Student: The target is a glutaredoxin-like protein from Streptomyces: MQGTLTMYSTTWCGYCRRLKSQLDREGISYVEINIEEDPQSAAFVEKANNGNQTVPTVLVVPPNGGENIVMTNPSLAQVKQALAI

The starting binder is a nanobody: QVQLQESGGGLVQAGGSLRLSCAASGSTGDIIWMGWYRQAPGKEREFVAAIIGGVNTQYADSVKGRFTISRDNAKNTVYLQMNSLKPEDTAVYYCAVITLSILTSRYWGQGTQVTVSS

Backbone model:
């Protein structure tokens, strides 16, 4: 049982590519949204980061309907902990 | 503020299909995540499916391949097409949305009952 994982990224983001590679290697499902192509997603990232478009930023919506978890530039371990895996 | 109204639940035989709808009204321009949870008697509420950023979808493993989430942006309505229903899909289904106004929480509908008989 898992919730949703959304990674907000840009094409030039090295940390984003590293996190994606780690998630892919582990077979962890996620949605990637390029904030350069989606103004609403850029607004989310700005709100989560005190007005800055810092990437990667992730949103975890937990499987049990508890509080959402927003993390900026998280490690793979932090993402797995938020997903309870 | 966002108000959610679910519809489309009911009784169906195993192998059948249902389509749930969730109409969002109010301050809907800030919605970044729309989805469905379900809760069976005596169990914890569990994630079912979500549509993120209008087009990107994720599904719980238990429903993948059987359920399809979609969104009609003009109507601010999310749909859950449920095919090949099983008795274990019996639950109250809740619509949920996340907005930019509160990132750590979400709005909930009141739920619609889905009962799948053998």
């Amino acid at each position: 049982m898992q919730g949703t994982l959304t990674m907000y990224s840009t094409t030039w983001c090295g940390y984003c590519r590293r996190l994606k590679s780690q998630l892919d290697r582990e077979g962890i499902s996620y949605v990637e949204i390029n904030i350069e192509e989606d103004p609403q997603s850029a607004a989310f990232v700005e709100k989560a980061n005190n007005g800055n478009q810092t990437v990667p930023t992730v949103l975890v919506v937990p499987p049990n309907g508890g509080e959402n978890i927003v993390m900026t530039n998280p490690s793979l371990a932090q993402v797995k902990q938020a997903l309870a895996i | 503020q966002v108000q959610l109204q679910e519809s489309g639940g009911g009784l169906v035989q195993a192998g059948g299909s249902l389509r749930l709808s969730c109409a969002a009204s109010g301050s809907t321009g800030d919605i970044i995540w729309m989805g469905w949870y379900r809760q069976a008697p005596g169990k914890e509420r569990e994630f079912v499916a979500a549509i993120i950023g209008g087009v990107n979808t994720q599904y719980a493993d238990s429903v993948k391949g059987r359920f399809t989430i979609s969104r009609d942006n003009a109507k601010n309505t999310v749909y859950l097409q449920m095919n090949s229903l099983k008795p274990e899909d019996t639950a109250v289904y809740y619509c949920a949305v996340i907005t930019l106004s509160i990132l750590t929480s979400r709005y909930w509908g009141q739920g619609t009952q889905v009962t799948v008989s053998s």

Where do they meet?

Tutor: Numbering each chain sequentially, the nanobody's CDR1 meets the target helix around Gln40 and Phe44, and CDR2 covers strand residues Thr4, Thr6 and Val31. CDR3 reaches target Phe44, Lys47 and Val61 and, alongside the framework, grips the loop from Pro62 to Asn68. All structures and mutation effects here are computed predictions, not measurements.

Student: What happens with p.Ile31Val, p.Ile98Ala and p.Leu103His in the nanobody?

Tutor: The design scores far below the start, our baseline. No reliable pose emerges. In CDR3, Ile98 originally rests on target Val61, and Leu103 on Phe44, Lys47 and Ala48, so smaller or more polar replacements plausibly weaken that packing.

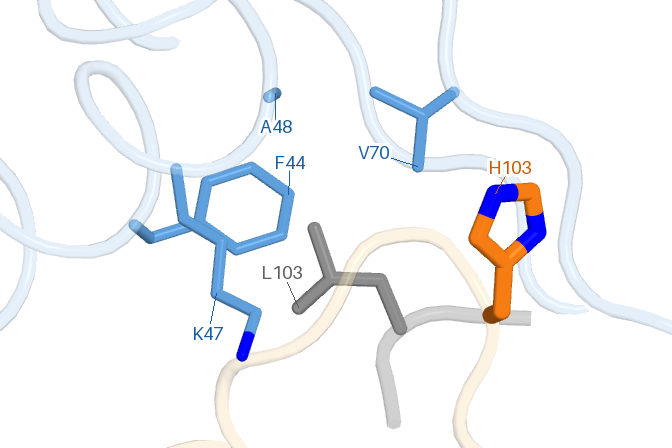
p.Leu103His overlaid on the starting pose near target Phe44, Lys47 and Ala48, with old side chain gray, new orange and target blue. Each close-up shows one of several predicted models, with close polar atoms joined by dashes; a bond that most other predictions lack is treated as absent in the text.

Student: And p.Ile52Val with p.Ser101Asp?

Tutor: The ranking hardly moves. Val52 in CDR2 trades target Thr4, Thr6 and Val31 for Ile33. Asp101 loses the backbone hydrogen bond to target Lys47 and forms no salt bridge instead.

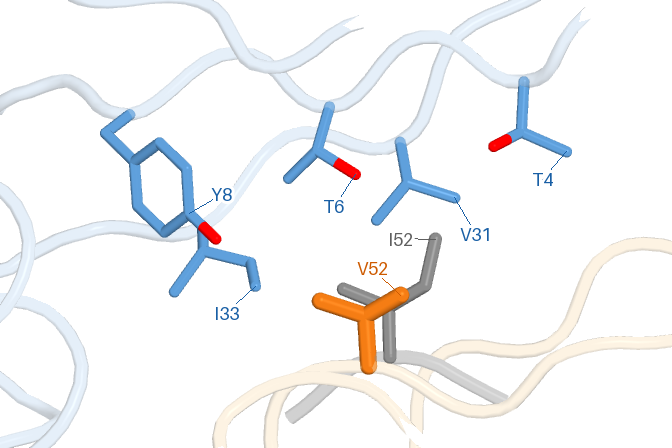
p.Ile52Val near target Thr4, Thr6, Val31 and Ile33.

Student: What about p.Ile98Tyr and p.Thr104His?

Tutor: That ranks lower. Tyr98 adds hydrogen bonds to the target's Gly65 and Gly66 backbone, but His104 loses the main-chain pairing with Asn68, and binder Leu103 leaves target Phe44. The bulkier residues may displace CDR3.

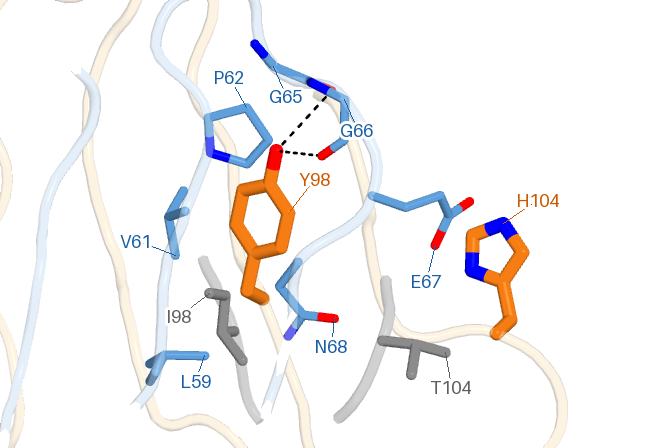
p.Ile98Tyr and p.Thr104His near target Val61, Gly65, Gly66 and Asn68.

Student: How do p.Gly29Tyr, p.Trp33Gln and p.Arg106Ser fare?

Tutor: They score below the baseline. In CDR1, Tyr29 loses the backbone bond to target Gln40, and Gln33 only grazes Thr4 and Val61, which tryptophan's broad ring covered. Ser106 still bonds to target Asn68 but releases Gly65 and Gly66. Any of these losses could matter.

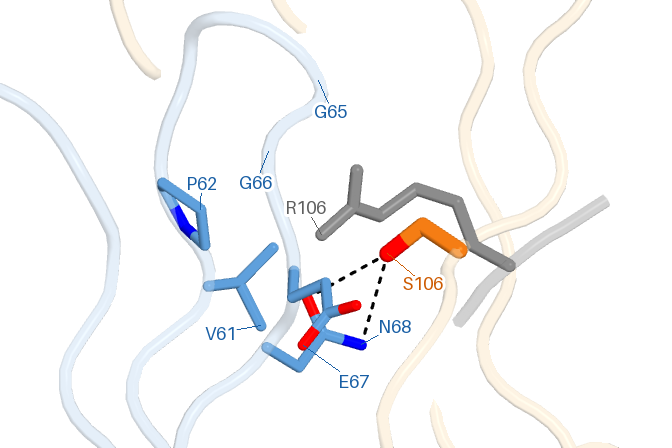
p.Arg106Ser near target Gly65, Gly66 and Asn68.

Student: Suppose we combine p.Thr57Pro and p.Arg106Thr?

Tutor: The design ranks about level with the baseline, which stays. Position 57 has no lasting contact either way. Thr106 retains only the bond to target Asn68, suggesting that arginine's reach to the glycines is dispensable.

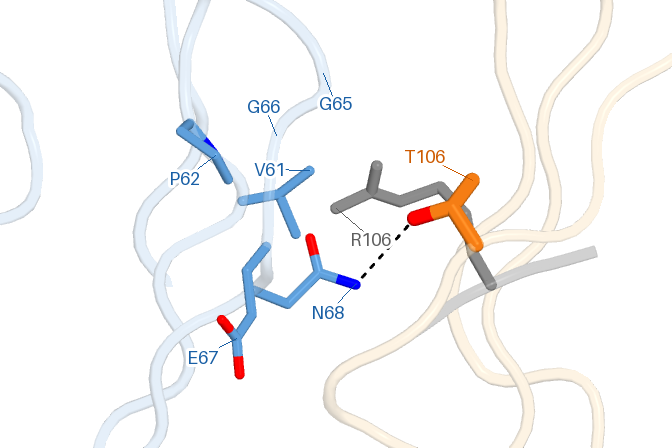
p.Arg106Thr near target Gly65, Gly66 and Asn68.

Student: What do p.Gln58Lys and p.Leu103Ile do?

Tutor: They rank higher and become the baseline. Ile103 keeps leucine's contacts and adds target Val70, so its branched shape may suit this largely nonpolar patch. Lys58 in CDR2 stays on target Thr4 and Val31 and hydrogen-bonds to Ser29, giving up Leu5 and Tyr30. Neither mutation can be credited alone.

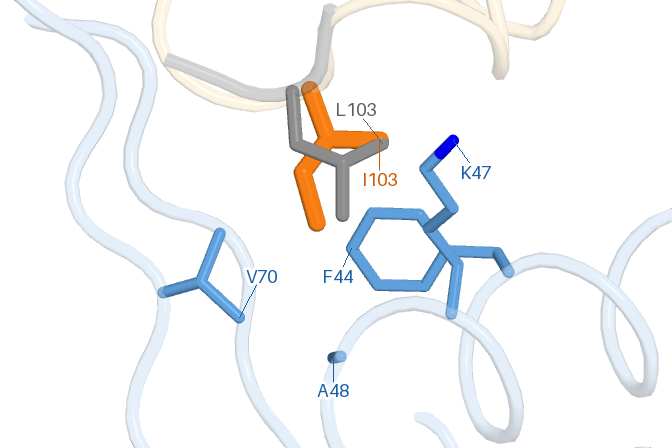
p.Leu103Ile near target Phe44, Lys47, Ala48 and Val70.

Student: From there, p.Thr104Gly and p.Arg106Gln?

Tutor: This pair scores far below the new baseline. Both positions still bond to target Asn68, but Gln106 drops the bonds to Gly65 and Gly66, and binder Ser105 lets go of Asn68. Glycine's flexibility may loosen this stretch of CDR3.

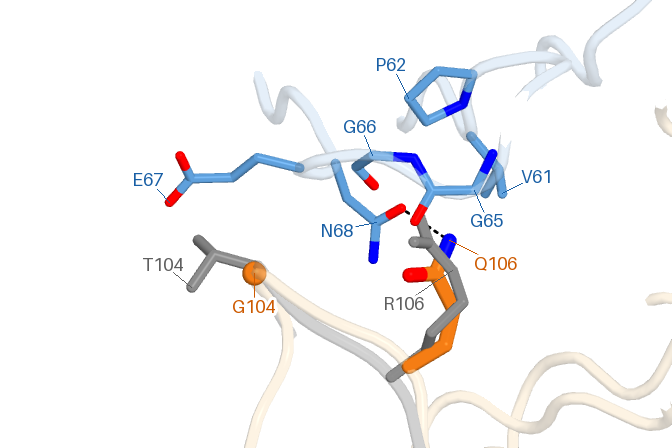
p.Thr104Gly and p.Arg106Gln near target Gly65, Gly66 and Asn68.

Student: And p.Thr104Gly and p.Arg106Gln together with p.Ile98Val?

Tutor: It ranks worse than the baseline, though less severely. The shorter Val98 only brushes target Val61, while Gln106 now lies against Val61 and bonds to Gly66. Binder Leu100 loses its bond to target Lys47. The contacts don't clearly explain the milder drop.

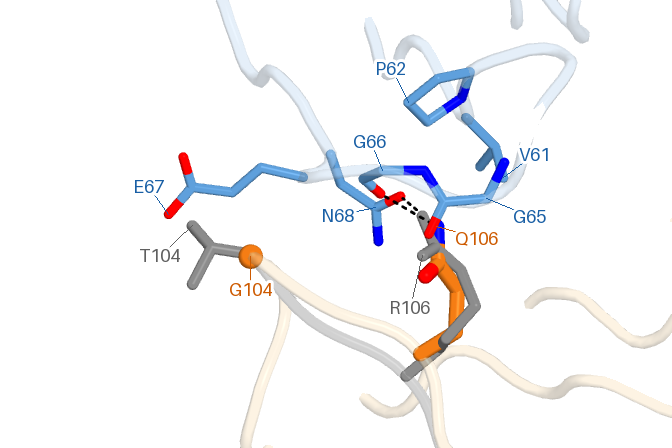
p.Thr104Gly and p.Arg106Gln near target Val61, Gly66 and Asn68.

Student: What comes of p.Ile103Glu with p.Arg106Phe?

Tutor: A much lower rank. Glu103 leaves the patch around target Phe44, probably because a charge is costly to bury there. Phe106 sits against target Val61 and Gly65, but its ring cannot replace arginine's hydrogen bonds.

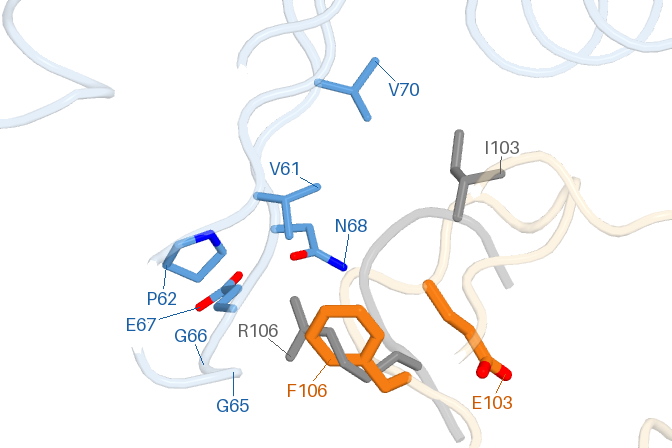
p.Ile103Glu and p.Arg106Phe near target Val61, Gly65, Asn68 and Val70.

Student: How about p.Ile103Val and p.Ser105Gln?

Tutor: These score far below the baseline. Val103 keeps target Phe44 and Val70 but no longer reaches Lys47 or Ala48, so it may be too short. Gln105 preserves the backbone bond to target Asn68, though it could still contribute to the fall.

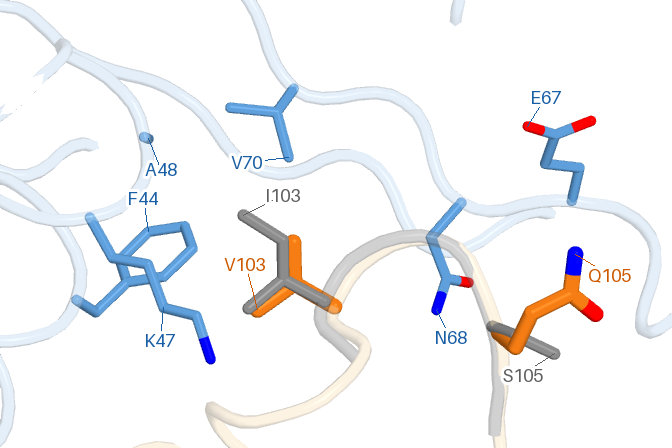
p.Ile103Val and p.Ser105Gln near target Phe44, Lys47, Ala48 and Asn68.

Student: What about p.Gly54Ile, p.Asn56Gly and p.Arg106Gln?

Tutor: This design scores above the baseline and replaces it, with all three carried forward. In CDR2, Ile54 packs against target Asp38 and bonds to it through its backbone, where glycine had no stable contact. Gly56 largely gives up target Val31, binder Ile103 loses Val70, and Gln106 bonds to Gly66 and Asn68. The added Asp38 contact may explain the gain, but no design isolates it.

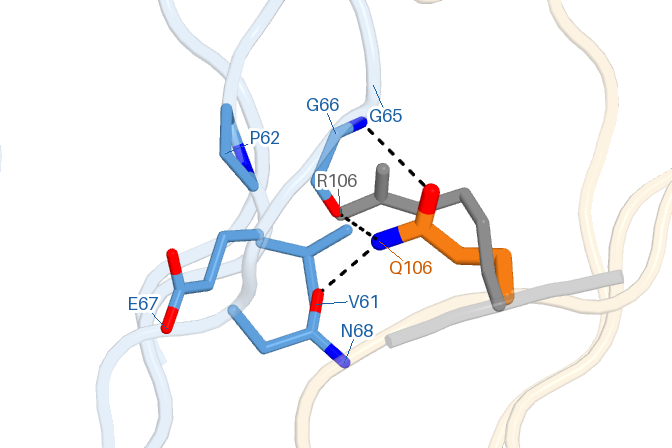
p.Arg106Gln near target Gly65, Gly66 and Asn68.

Student: On that baseline, p.Ser101Met, p.Thr104Ser and p.Gln106Val?

Tutor: They rank lower. Position 101 skims target Lys47 either way, and Ser104 keeps the pairing with Asn68. Valine's side chain cannot hydrogen-bond, so position 106 loses its links to target Gly66 and Asn68. Binder Ser105 releases Asn68 too.

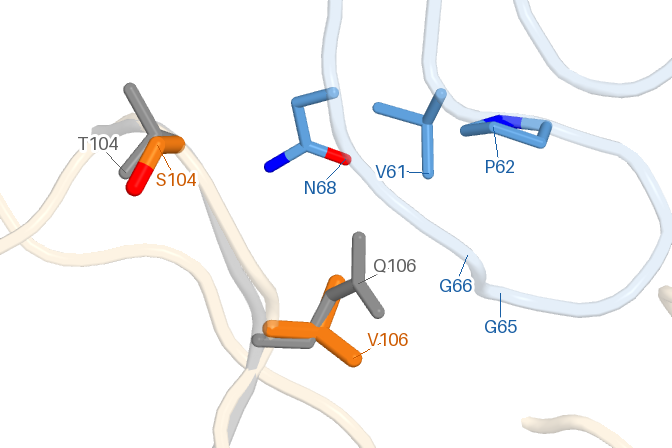
p.Thr104Ser and p.Gln106Val near target Val61, Gly66 and Asn68.

Student: And p.Ile98Ala, p.Thr104Val and p.Ser105Thr?

Tutor: The design ranks far worse. Its pose is too uncertain to read. The replaced residues cover target Val61 and pair with Asn68, so disturbing both anchors is a possible cause.

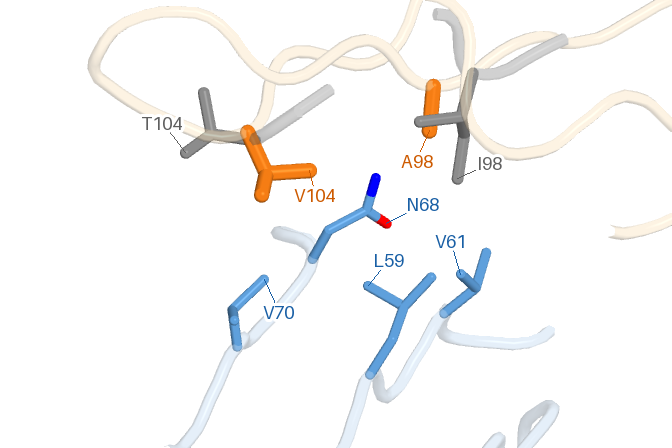
p.Ile98Ala and p.Thr104Val near target Val61 and Asn68.

Student: What follows from p.Ile31Val, p.Gly53Val and p.Ile103Glu?

Tutor: It scores far below the baseline, without a dependable pose. Binder Ile31 and Gly53 contact the target only lightly in the baseline, whereas Ile103 packs against target Phe44, Lys47 and Ala48. That makes glutamate the likeliest suspect.

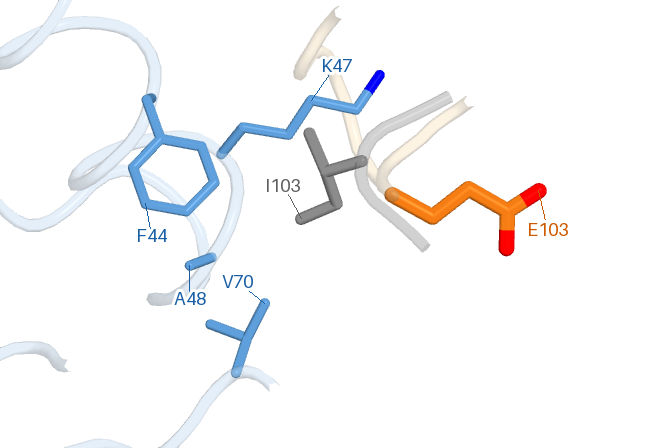
p.Ile103Glu overlaid on the baseline pose near target Phe44, Lys47 and Ala48.

Student: How does p.Ile98Val with p.Thr104Gly compare?

Tutor: It ranks lower. Val98 makes only glancing contact with target Val61. Gly104 maintains the Asn68 pairing, but binder Ile103 slips off target Ala48, hinting at a looser CDR3.

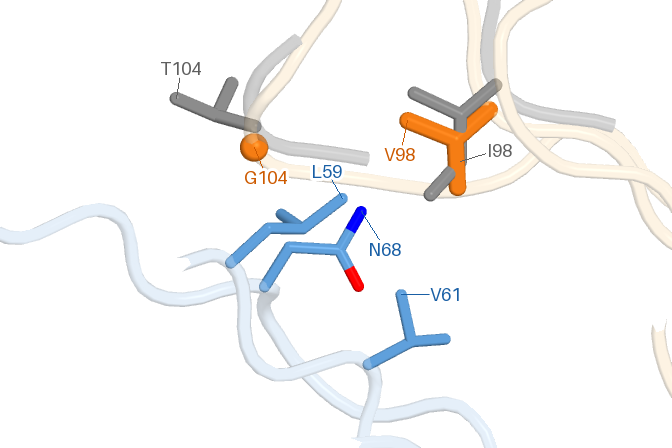
p.Ile98Val and p.Thr104Gly near target Leu59, Val61 and Asn68.

Student: And p.Ile98Thr with p.Thr104Gly?

Tutor: That ranks far worse than the baseline. Thr98 swaps packing on target Val61 for a bond to Asn68, which binder Ser105 releases. Only position 98 differs from the preceding design, and threonine is about valine's size, so polarity beside Val61 probably adds to the cost.

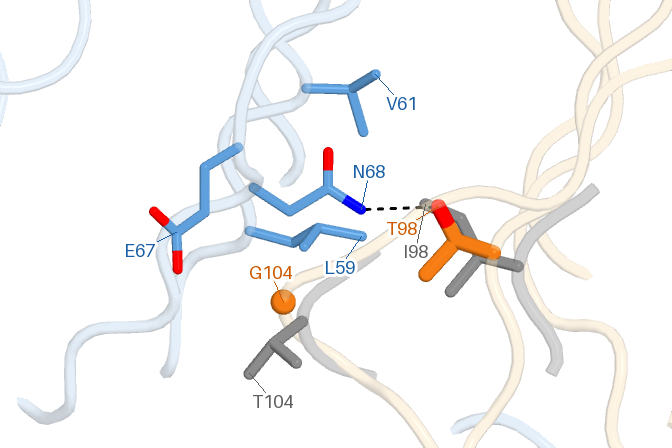
p.Ile98Thr and p.Thr104Gly near target Leu59, Val61 and Asn68.

Student: What do p.Gly29Ala, p.Ile32Lys and p.Ser105His give?

Tutor: A design scoring far below the baseline. Ala29 keeps its backbone bond to target Gln40. Lys32 in CDR1 gains a salt bridge with target Asp38 but abandons Phe44, while binder Ile54 loses Asp38 and His105 loses Asn68. The charge pair apparently cannot make up for these losses.

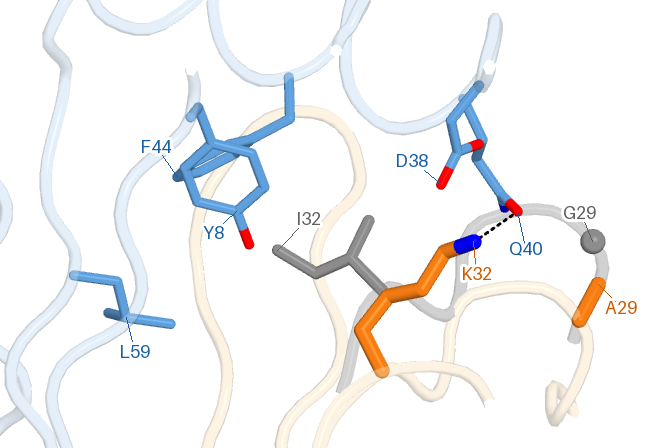
p.Gly29Ala and p.Ile32Lys near target Asp38, Gln40 and Phe44.

Student: What about p.Gly56Met, p.Thr104Ser and p.Gln106Thr?

Tutor: They rank much lower. Met56 restores packing on target Val31, but Thr106 loses Gly66, and binder Leu100 and Ile103 lose their holds on target Lys47 and Ala48, respectively. Thr106 appears earlier in a neutral design, so the other mutations or the changed background may be responsible.

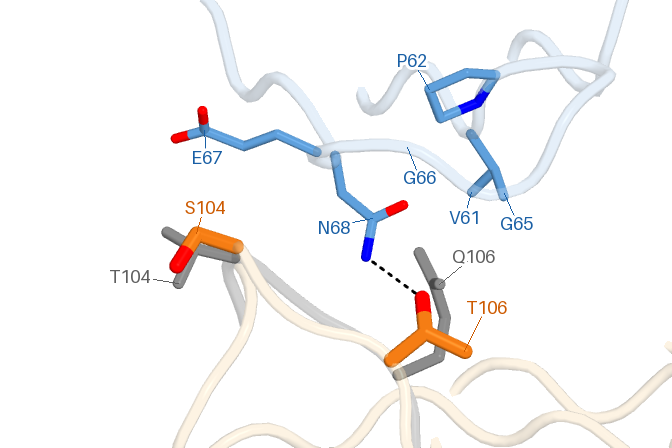
p.Thr104Ser and p.Gln106Thr near target Gly66 and Asn68.

Student: And p.Ile31Asn, p.Ile98Pro and p.Gln106Arg?

Tutor: The combination ranks far worse. No trustworthy pose is predicted. Arg106 is the starting residue and Ile31 hardly meets target Gln40, so suspicion falls on proline, which may distort CDR3 where Ile98 covers target Val61.

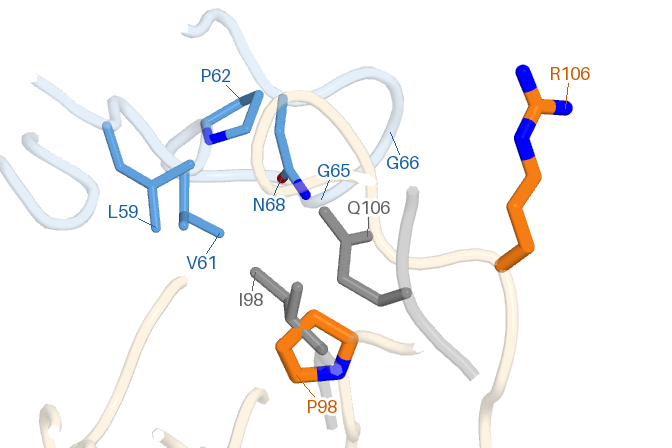
p.Ile98Pro and p.Gln106Arg overlaid on the baseline pose near target Val61, Gly66 and Asn68.

Student: Which design is best overall?

Tutor: The one carrying p.Gly54Ile, p.Asn56Gly, p.Gln58Lys, p.Leu103Ile and p.Arg106Gln. It ranks far higher than the start, with a confidently predicted interface: QVQLQESGGGLVQAGGSLRLSCAASGSTGDIIWMGWYRQAPGKEREFVAAIIGIVGTKYADSVKGRFTISRDNAKNTVYLQMNSLKPEDTAVYYCAVITLSIITSQYWGQGTQVTVSS

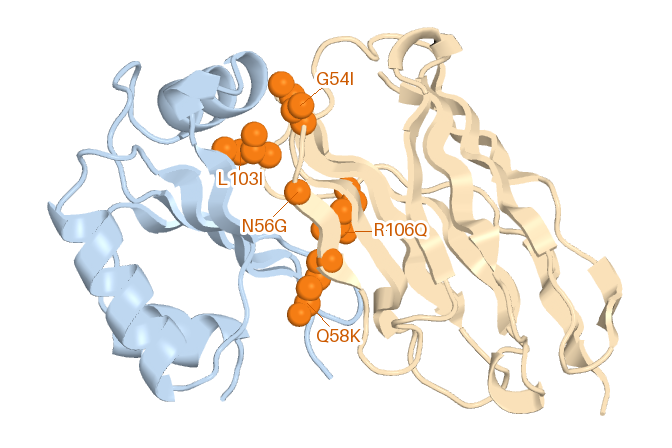
The final complex, target pale blue and binder pale orange, with side chains that differ from the start as orange spheres.

Student: So what does this target want from a binder?

Tutor: The predictions favor nonpolar packing alongside backbone hydrogen bonds. They favor isoleucine at binder 98 against target Val61, and at 103 against Phe44, Lys47 and Ala48. Binder Ile32 and Leu100 also cover Phe44, while Trp33 and Ile52 cover the target's strands. The best design adds Ile54 at target Asp38 and Lys58 at Ser29, though their separate contributions are unknown.

Along the target loop, they favor keeping binder Thr104 and Ser105 bonded to Asn68, with a hydrogen-bonding side chain such as glutamine at 106. Framework Tyr37, Phe47 and Trp108 hold the loop's earlier stretch.

They disfavor designs that shrink 98 or 103, make either polar, put a charge at 32 or 103, or replace 104 or 105, although these mutations always come with others. Extra hydrogen bonds or a salt bridge do not appear to repay lost packing.